# Designing a minibinder against a Morganellaceae SMI1/KNR4 family protein

A surface that mixes exposed hydrocarbon with charged and polar groups asks two things of a binder. It must cover the nonpolar patches closely, and it must replace the hydrogen bonds that polar groups lose as water is displaced. The site considered here, on an SMI1/KNR4 family protein from Morganellaceae, is such a surface: its strands and loops place isoleucines beside hydroxyls, carboxylates and accessible backbone.

Target sequence: MENKMNTIIIDSDLPLNEFDISQIRAMVNYLIPTEYIDFIKKYNGGVPEPDSFNIQKINDASTINRFLGVKKEKNQNSDIFYFFKVYKNRIPSGYLPIGYDIGGNLILIKLGNDDAKVFFWDHELEADEGEEPTLENIYYLADSINDFLSSLFLIEI

Starting minibinder, 65 residues: MDEERAERMEELLEEIEKNIDLFVIYSLIILQLMKKNPRFKSKFGERFFQLRKEYREKQKEEEKQ

Here is the predicted structure of the unmutated complex.
């Protein structure tokens, strides 16, 4: 059952400062979309409500655990720098992890252009160790972060 | 409480195994239950995530056709 409502983000960390933004830009060799910079400045991580999304190409769906942010304490579970370090050689170049689902799959944005197209990365179909990551386990979700958030829906239990 | 939730989880997994047309809806319900009670990952999580993997592999094969 789909429940269309305005999406809110809860449980965000303290707002980013200019040093944090500079470190995010320095982390990658690609243009970071303005929309993502605006998004993470507004919500330094957090949990969307509603939290479910469709993966239309494969007739599937999932539930977001949370969006990543800059963690200034020893909590690495949702830290954007830690996720990039762990996954950078496991995802194709030009993508940035910005969140994860309940099953440990990633929500990515495409870098290099100013549109923040959003993608799903299926960790179960990841390339074998030692092989180059491919696009075979990456599925389009939305044309922008705002479109992605607007598409989220609630499954009531 | 926890026993009641475990019983409901097992029932949902059995329905998914019997009716792949409903897999997506029931999988979202199970994900919500896991989000609210992370302890479910220990007993039923492996079975559930294996079923999700098999579903996605089948969908990917069908998408190629």
């Amino acid at each position: 059952m789909e429940n269309k409502m305005n999406t809110i983000i809860i449980d965000s960390d303290l707002p980013l400062n200019e040093f944090d933004i500079s470190q995010i830009r320095a982390m990658v060799n690609y243009l970071i979309p303005t929309e993502y910079i605006d998004f993470i400045k507004k919500y330094n991580g957090g949990v969307p409500e509603p939290d479910s999304f469709n993966i239309q190409k494969i007739n599937d769906a999932s539930t977001i655990n949370r969006f990543l942010g800059v963690k200034k304490e020893k909590n690495q579970n949702s830290d954007i720098f830690y996720f990039f370090k762990v996954y950078k050689n496991r995802i194709p170049s030009g993508y940035l992890p910005i969140g994860y689902d309940i099953g440990g799959n990633l929500i990515l944005i495409k870098l290099g252009n100013d549109d923040a197209k959003v993608f799903f990365w299926d960790h179960e179909l990841e390339a074998d160790e030692g092989e180059e990551p491919t696009l075979e386990n990456i599925y389009y979700l939305a044309d922008s972060i705002n479109d992605f958030l607007s598409s989220l829906f609630l499954i009531e239990i | 409480m926890d026993e009641e939730r475990a019983e409901r989880m097992e029932e949902l997994l059995e329905e998914i195994e019997k009716n792949i047309d409903l897999f997506v809806i029931y999988s979202l319900i199970i994900l919500q239950l896991m989000k609210k009670n992370p302890r479910f990952k220990s007993k039923f999580g492996e079975r559930f995530f294996q079923l999700r993997k098999e579903y996605r592999e089948k969908q990917k094969e069908e998408e190629k056709q």

The binder meets the site with its second and third helices. Helix 2 lies across the target strand carrying Asp60 to Thr63 and reaches target Ile102, Ile155 and Ile157. Helix 3 faces target Ile58, Asp60, Gly103 and Asp122. Each step makes one or more substitutions in the binder and compares the result with the running best. All structures and effects described here are a model's predictions, plausible but untested by experiment.

## 1. Leu33→Trp

Binder Leu33, on helix 2, rests against Ile157, the last residue of the target. With tryptophan here, the design scores below the starting sequence, which is retained. The model cannot place the variant with confidence. The indole may be too bulky for this edge of the site, although there are no reliable contacts to confirm it.

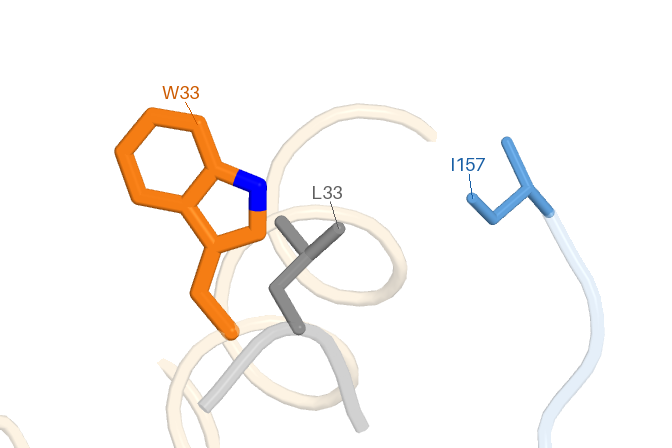
Leu33→Trp beside target Ile157, with the old side chain in gray, the new one in orange and target residues in blue. Here and below, any dashes link polar atoms that lie close in one sampled model; the text follows the consensus of the predictions, so the two can differ.

## 2. Glu63→Ala

Near the end of helix 3, binder Glu63 lies against target Lys57 and forms a salt bridge with it. The predicted effect of alanine is positive, and the variant becomes the running best. Ala63 has no persistent contact, and binder Arg52 loses its hydrogen bond to target Ser62. These losses do not explain the gain. An exposed ion pair may be worth little, while alanine generally favors a helix.

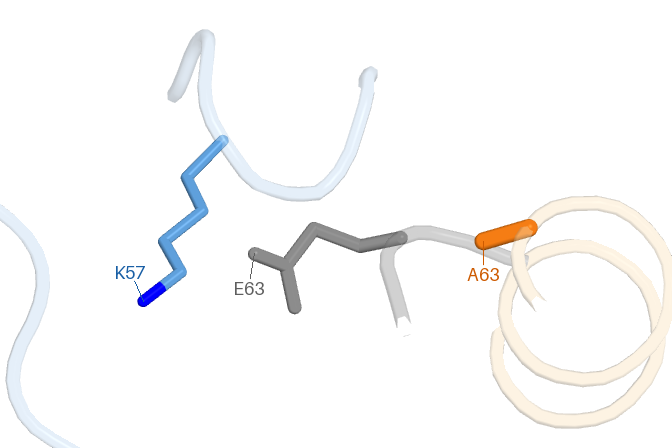
Glu63→Ala, shown with target Lys57.

## 3. Phe49→Trp

Binder Phe49, on helix 3, sits against the target loop at Gly103. The tryptophan variant scores far below the running best and is set aside. No dependable pose emerges, so it is unclear whether the larger ring disturbs the interface directly or alters how the helices sit.

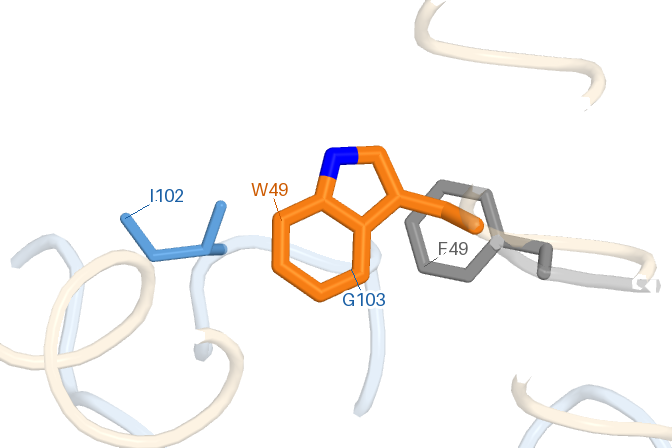
Phe49→Trp, laid onto the earlier design's pose, with target Ile102 and Gly103.

## 4. Arg56→Gln

Binder Arg56 extends from helix 3 to touch target Ile58 and form salt bridges with Asp60 and Asp122. With glutamine, the modelled interaction gets much weaker, so arginine stays. The variant's placement is uncertain. One possibility is that this design relies on those ion pairs to hold its position.

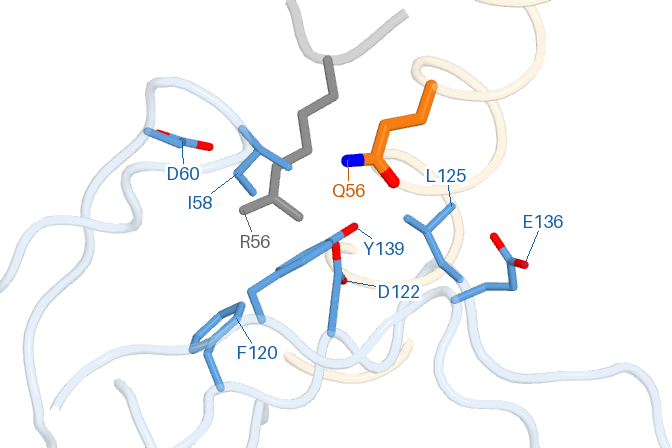
Arg56→Gln, laid onto the earlier design's pose, among target residues including Ile58, Asp60 and Asp122.

## 5. Leu28→Pro

Binder Leu28, in the middle of helix 2, nestles among target Ala61, Ser62, Phe153 and Ile155. Proline has a strongly negative predicted effect and is not kept. The model finds no convincing arrangement for the complex. Proline cannot donate a backbone hydrogen bond and has little reach, so it probably both distorts the helix and vacates a nonpolar patch.

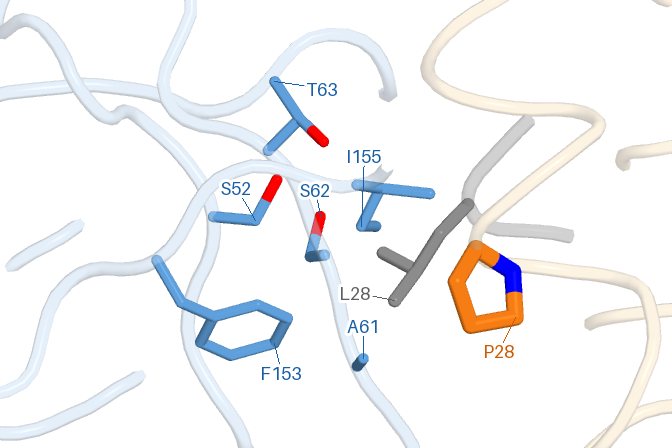
Leu28→Pro, with target Ala61, Ser62, Phe153 and Ile155 among the surrounding residues.

## 6. Lys53→Arg

Binder Lys53, on helix 3, has no lasting contact with the target in the running best. The arginine variant scores lower, and lysine is retained. Arg53 does reach target Glu124 and forms a salt bridge, so the contacts alone do not account for the decline. Immobilizing and desolvating two flexible side chains may cost more than their pairing returns.

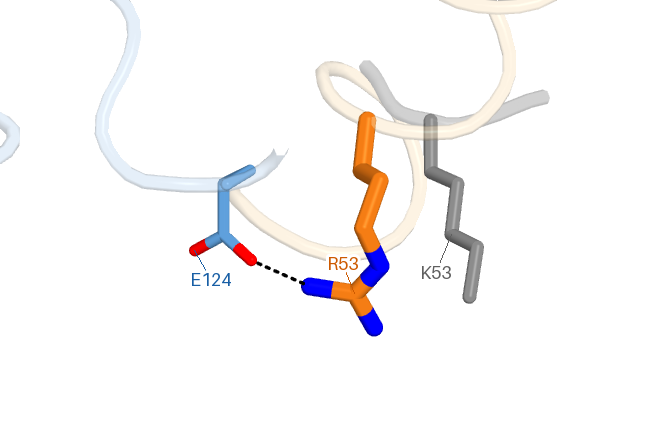
Lys53→Arg, shown with target Glu124.

## 7. Phe23→Tyr + Leu31→Gln

Both positions lie on helix 2. Binder Phe23 only grazes target Asp60, while Leu31 covers target Ser62, Thr63 and Ile102. Together the substitutions make the modelled interaction stronger, and both are carried forward.

Tyr23 now lies against Asp60. Gln31 keeps leucine's neighbors and adds hydrogen bonds to the Ser62 and Thr63 side chains and the Thr63 backbone. Binder Arg52 regains its bond to target Ser62, while binder Ile29 leaves target Ile157. An amide plausibly suits this hydroxyl-rich strand better than a hydrocarbon does, but the gain cannot be assigned to either substitution alone.

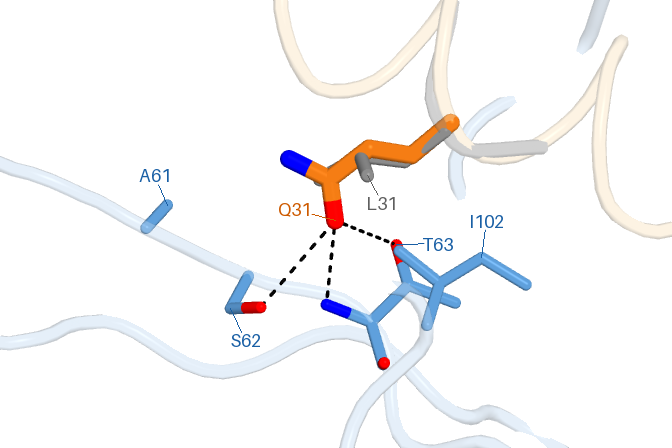
Leu31→Gln, shown with target Ala61, Ser62, Thr63 and Ile102.

## 8. Gln31→Ser

Binder Gln31 hydrogen-bonds to target Ser62 and Thr63 while lying against Ile102. Serine scores below the running best, so glutamine remains. Ser31 merely brushes Thr63 and Ile102, and binder Arg52 again loses its bond to target Ser62. Polarity alone seems insufficient: the side chain must also be long enough to reach the strand.

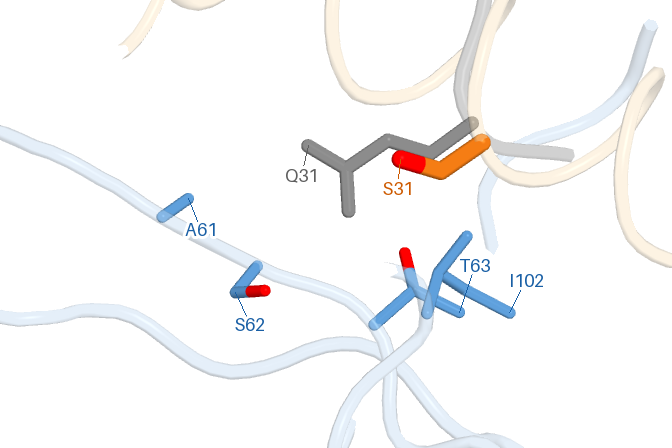
Gln31→Ser, shown with target Ala61, Ser62, Thr63 and Ile102.

## 9. Tyr23→Ala

The ring of binder Tyr23 rests on target Asp60. The predicted effect of shortening it to alanine is strongly negative, and tyrosine is kept.

Ala23 makes no sustained contact, and the rest of helix 2 changes partners. Binder Val24 meets target Asp60 and binder Ile29 returns to target Ile157. Binder Gln32 exchanges target Ile155 and Ile157 for Leu154, and binder Lys36 also leaves Ile157. The ring may therefore help to position the whole helix, though this comparison does not separate the ring's role from that of its hydroxyl.

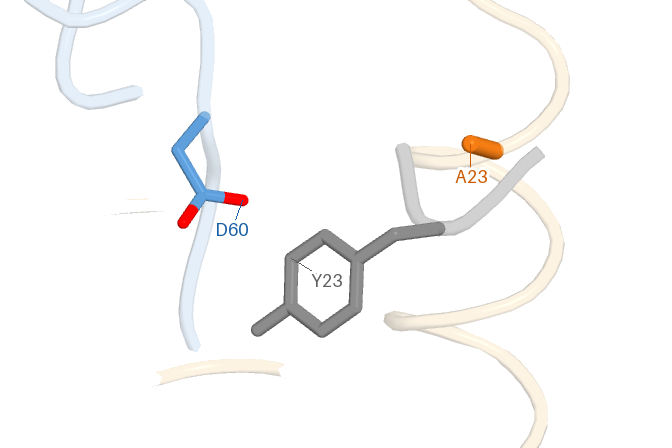
Tyr23→Ala, shown with target Asp60.

## 10. Ser27→Leu

Binder Ser27, one helical turn from Tyr23, makes only glancing contact with target Asp60. With leucine, the design scores far below the running best and is discarded. It has no well-defined pose. A plausible reading is that helix and strand pass too closely here to admit a large, branched side chain.

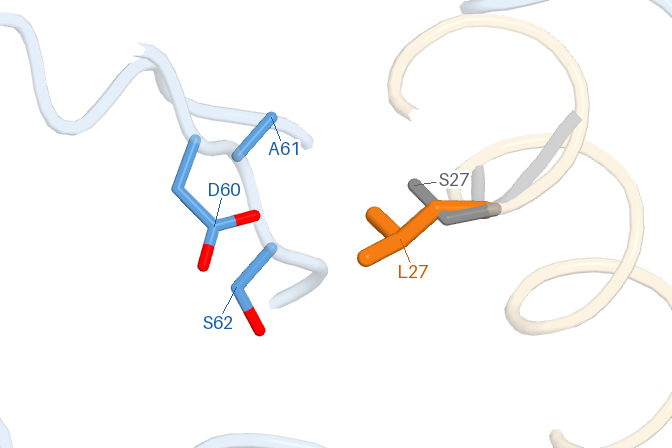
Ser27→Leu, shown with target Asp60, Ala61 and Ser62.

## 11. Arg56→Gln

This substitution is now made in a design containing Tyr23 and Gln31. Here binder Arg56 touches target Ile58, Asp60 and Phe120, with a salt bridge to Asp60. The modelled interaction gets stronger, and the variant becomes the running best.

Gln56 lies against Ile58 and hydrogen-bonds to its backbone and to Asp60. Binder Tyr23 gains a hydrogen bond to target Asp60, binder Gln31 gains one to the target Ala61 backbone, and binder Ile29 meets target Ile157. Meanwhile, binder Arg52 loses its bonds to target Ser62 and Asp101, and binder Tyr55 no longer lies against Asp60.

The contrast with step 4 suggests that the substitutions of step 7 secure helix 2 well enough for a neutral hydrogen-bonding group to replace arginine.

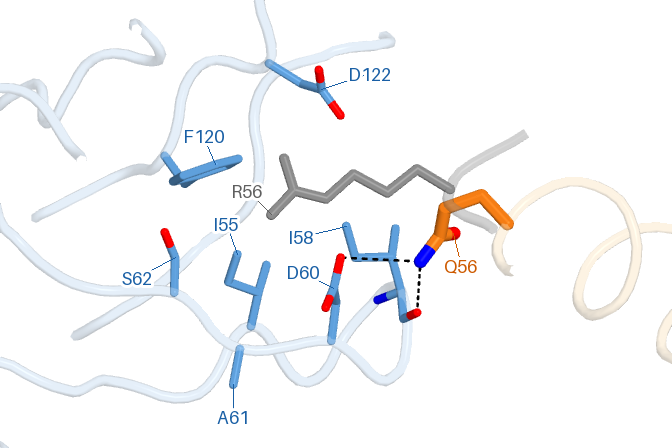
Arg56→Gln, among target residues including Ile58, Asp60, Phe120 and Asp122.

## 12. Lys36→Phe + Gln59→Thr

Binder Lys36, on helix 2, lies along target Ile157, and binder Gln59, on helix 3, just reaches target Asn59. The pair has a large negative predicted effect, and neither is adopted. The model cannot settle on a pose. Phenylalanine removes a charge near the target's C-terminus, and threonine is less favorable in a helix, so either or both could be responsible.

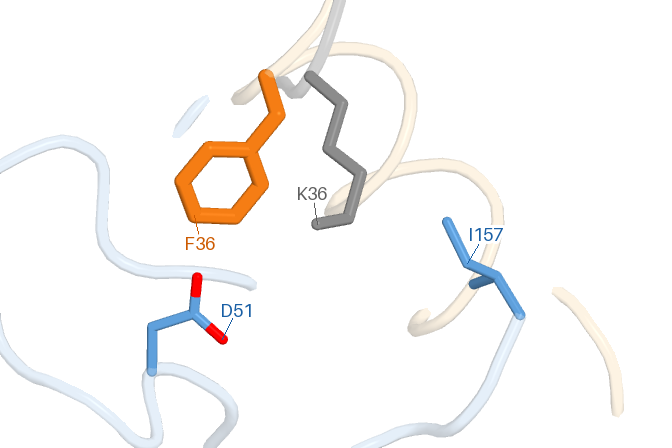
Lys36→Phe, laid onto the earlier design's pose, with target Asp51 and Ile157.

## 13. Ile29→Phe

Binder Ile29, on helix 2, contacts target Ile157. The phenylalanine variant scores about level with the running best, which keeps isoleucine. Phe29 touches the same residue, suggesting that either nonpolar group serves at this edge and that the extra bulk finds nothing more to cover.

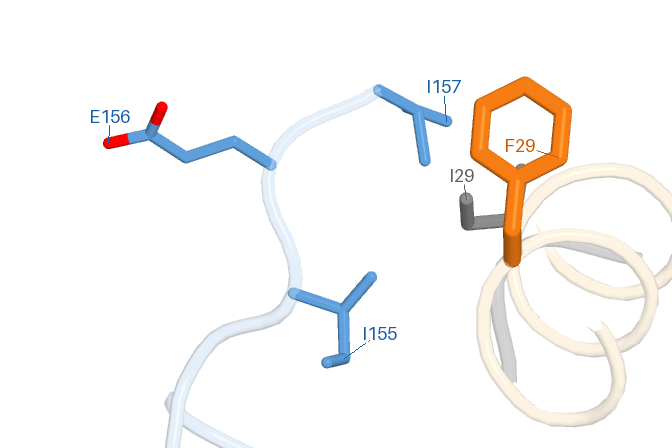
Ile29→Phe, shown with target Ile155, Glu156 and Ile157.

## 14. Phe49→Asn

Binder Phe49 now rests on both Ile102 and Gly103 of the target. The predicted effect of asparagine is roughly neutral, and phenylalanine stays. Asn49 makes no stable contact, which implies that the phenyl ring contributes little overall in this design.

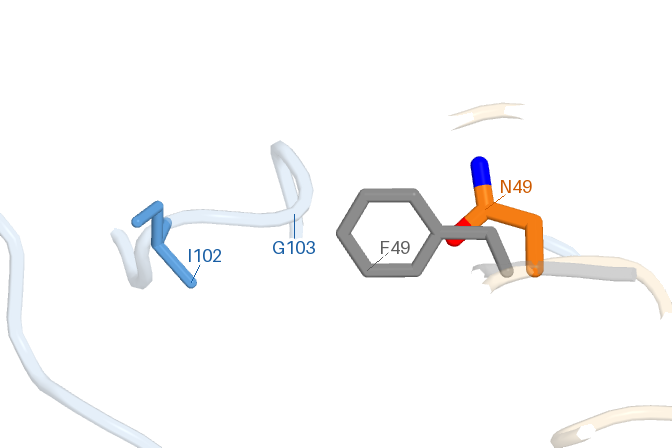
Phe49→Asn, shown with target Ile102 and Gly103.

## 15. Lys53→His

Binder Lys53 still has no regular partner on the target. Histidine leaves the modelled interaction essentially unchanged and is not carried forward. His53 also stays clear of the target. Taken with step 6, this suggests that the design has no need of a contact here.

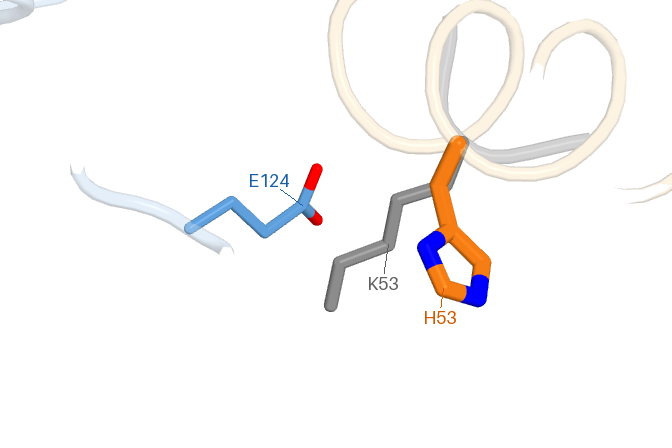
Lys53→His, shown with target Glu124.

## 16. Gln59→Glu

Binder Gln59 lightly touches target Asn59. Although glutamate has almost the same shape, the variant scores far below the running best and is dropped. Glu59 skims target Ile58 and Asn59, and binder Gln31 loses its hydrogen bond to the target Ala61 backbone. Such small contact changes hardly explain the size of the effect. Repulsion from an acidic surface that includes target Asp60 is a possible cause.

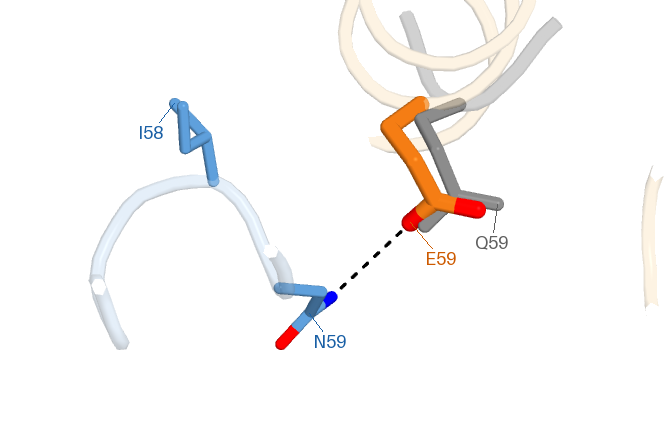
Gln59→Glu, shown with target Ile58 and Asn59.

## 17. Phe49→Trp

Binder Phe49 lies on target Ile102 and Gly103, in a design that has acquired Tyr23, Gln31 and Gln56 since step 3. This time the predicted effect is positive, and tryptophan is kept.

Trp49 touches the same two residues. Elsewhere, binder Ile29 leaves target Ile157, and hydrogen bonds are lost from binder Gln31 to target Ser62 and from binder Lys41 to the target Ile102 backbone. The contacts offer no clear explanation. The broader ring may cover the loop more fully than phenylalanine, but apparently helps only when the rest of the interface accommodates it.

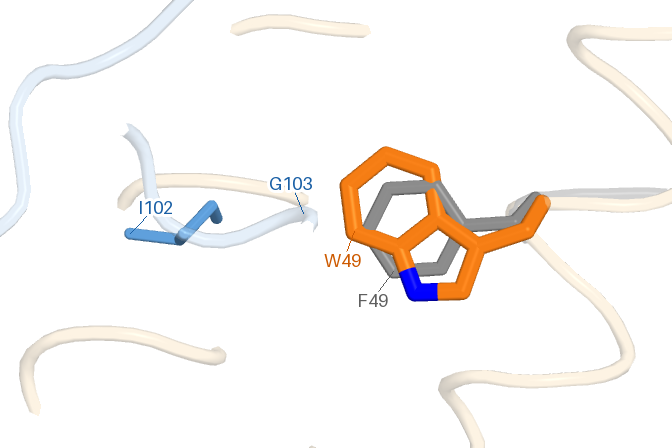
Phe49→Trp, shown with target Ile102 and Gly103.

## The resulting design

The best design overall carries Phe23→Tyr + Leu31→Gln + Phe49→Trp + Arg56→Gln + Glu63→Ala. It scores far above the starting sequence, and its interface is predicted with confidence.

Final sequence: MDEERAERMEELLEEIEKNIDLYVIYSLIIQQLMKKNPRFKSKFGERFWQLRKEYQEKQKEEAKQ

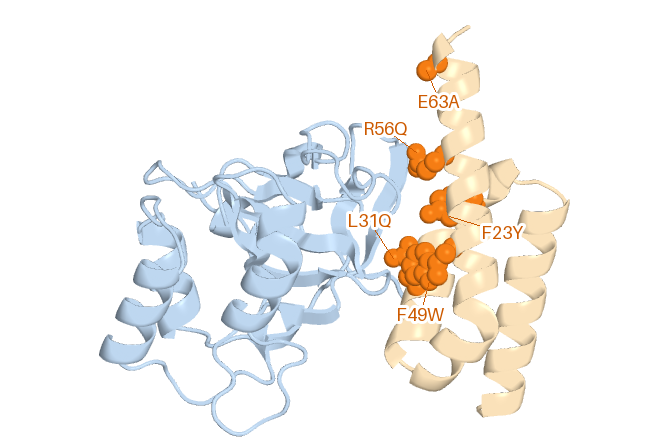
The final complex, with the target in pale blue, the binder in pale orange and side chains that differ from the start as orange spheres.

## What the target asks of a binder

The predictions favor nonpolar cover for the target's hydrophobic patches. Binder Leu28 sits against target Phe153 and Ile155, binder Leu33 against Ile157, and binder Met34 and Trp49 against Ile102.

Along the target's Ile58 to Thr63 stretch, they favor neutral hydrogen-bonding side chains with sufficient reach. Binder Tyr23 and Gln56 engage target Asp60, with Gln56 also bonding to the Ile58 backbone, while binder Gln31 bonds to target Thr63 and the Ala61 backbone. Other polar contacts in the final model were not tested by substitution: binder Gln32 and Lys35 with target Asp51, binder Arg52 with target Asp60 and Asp122, and binder Tyr55 with target Asn59.

Within the binder, the predictions argue against shortening residue 23 or 31, adding bulk at 27 or 33, and placing proline at 28 or a negative charge at 59. Peripheral salt bridges from positions 53 and 63 bring no modelled advantage. Gln56 and Trp49 are favored only in designs that already contain Tyr23 and Gln31, so a substitution that scores poorly in one background can merit another test once the interface has changed.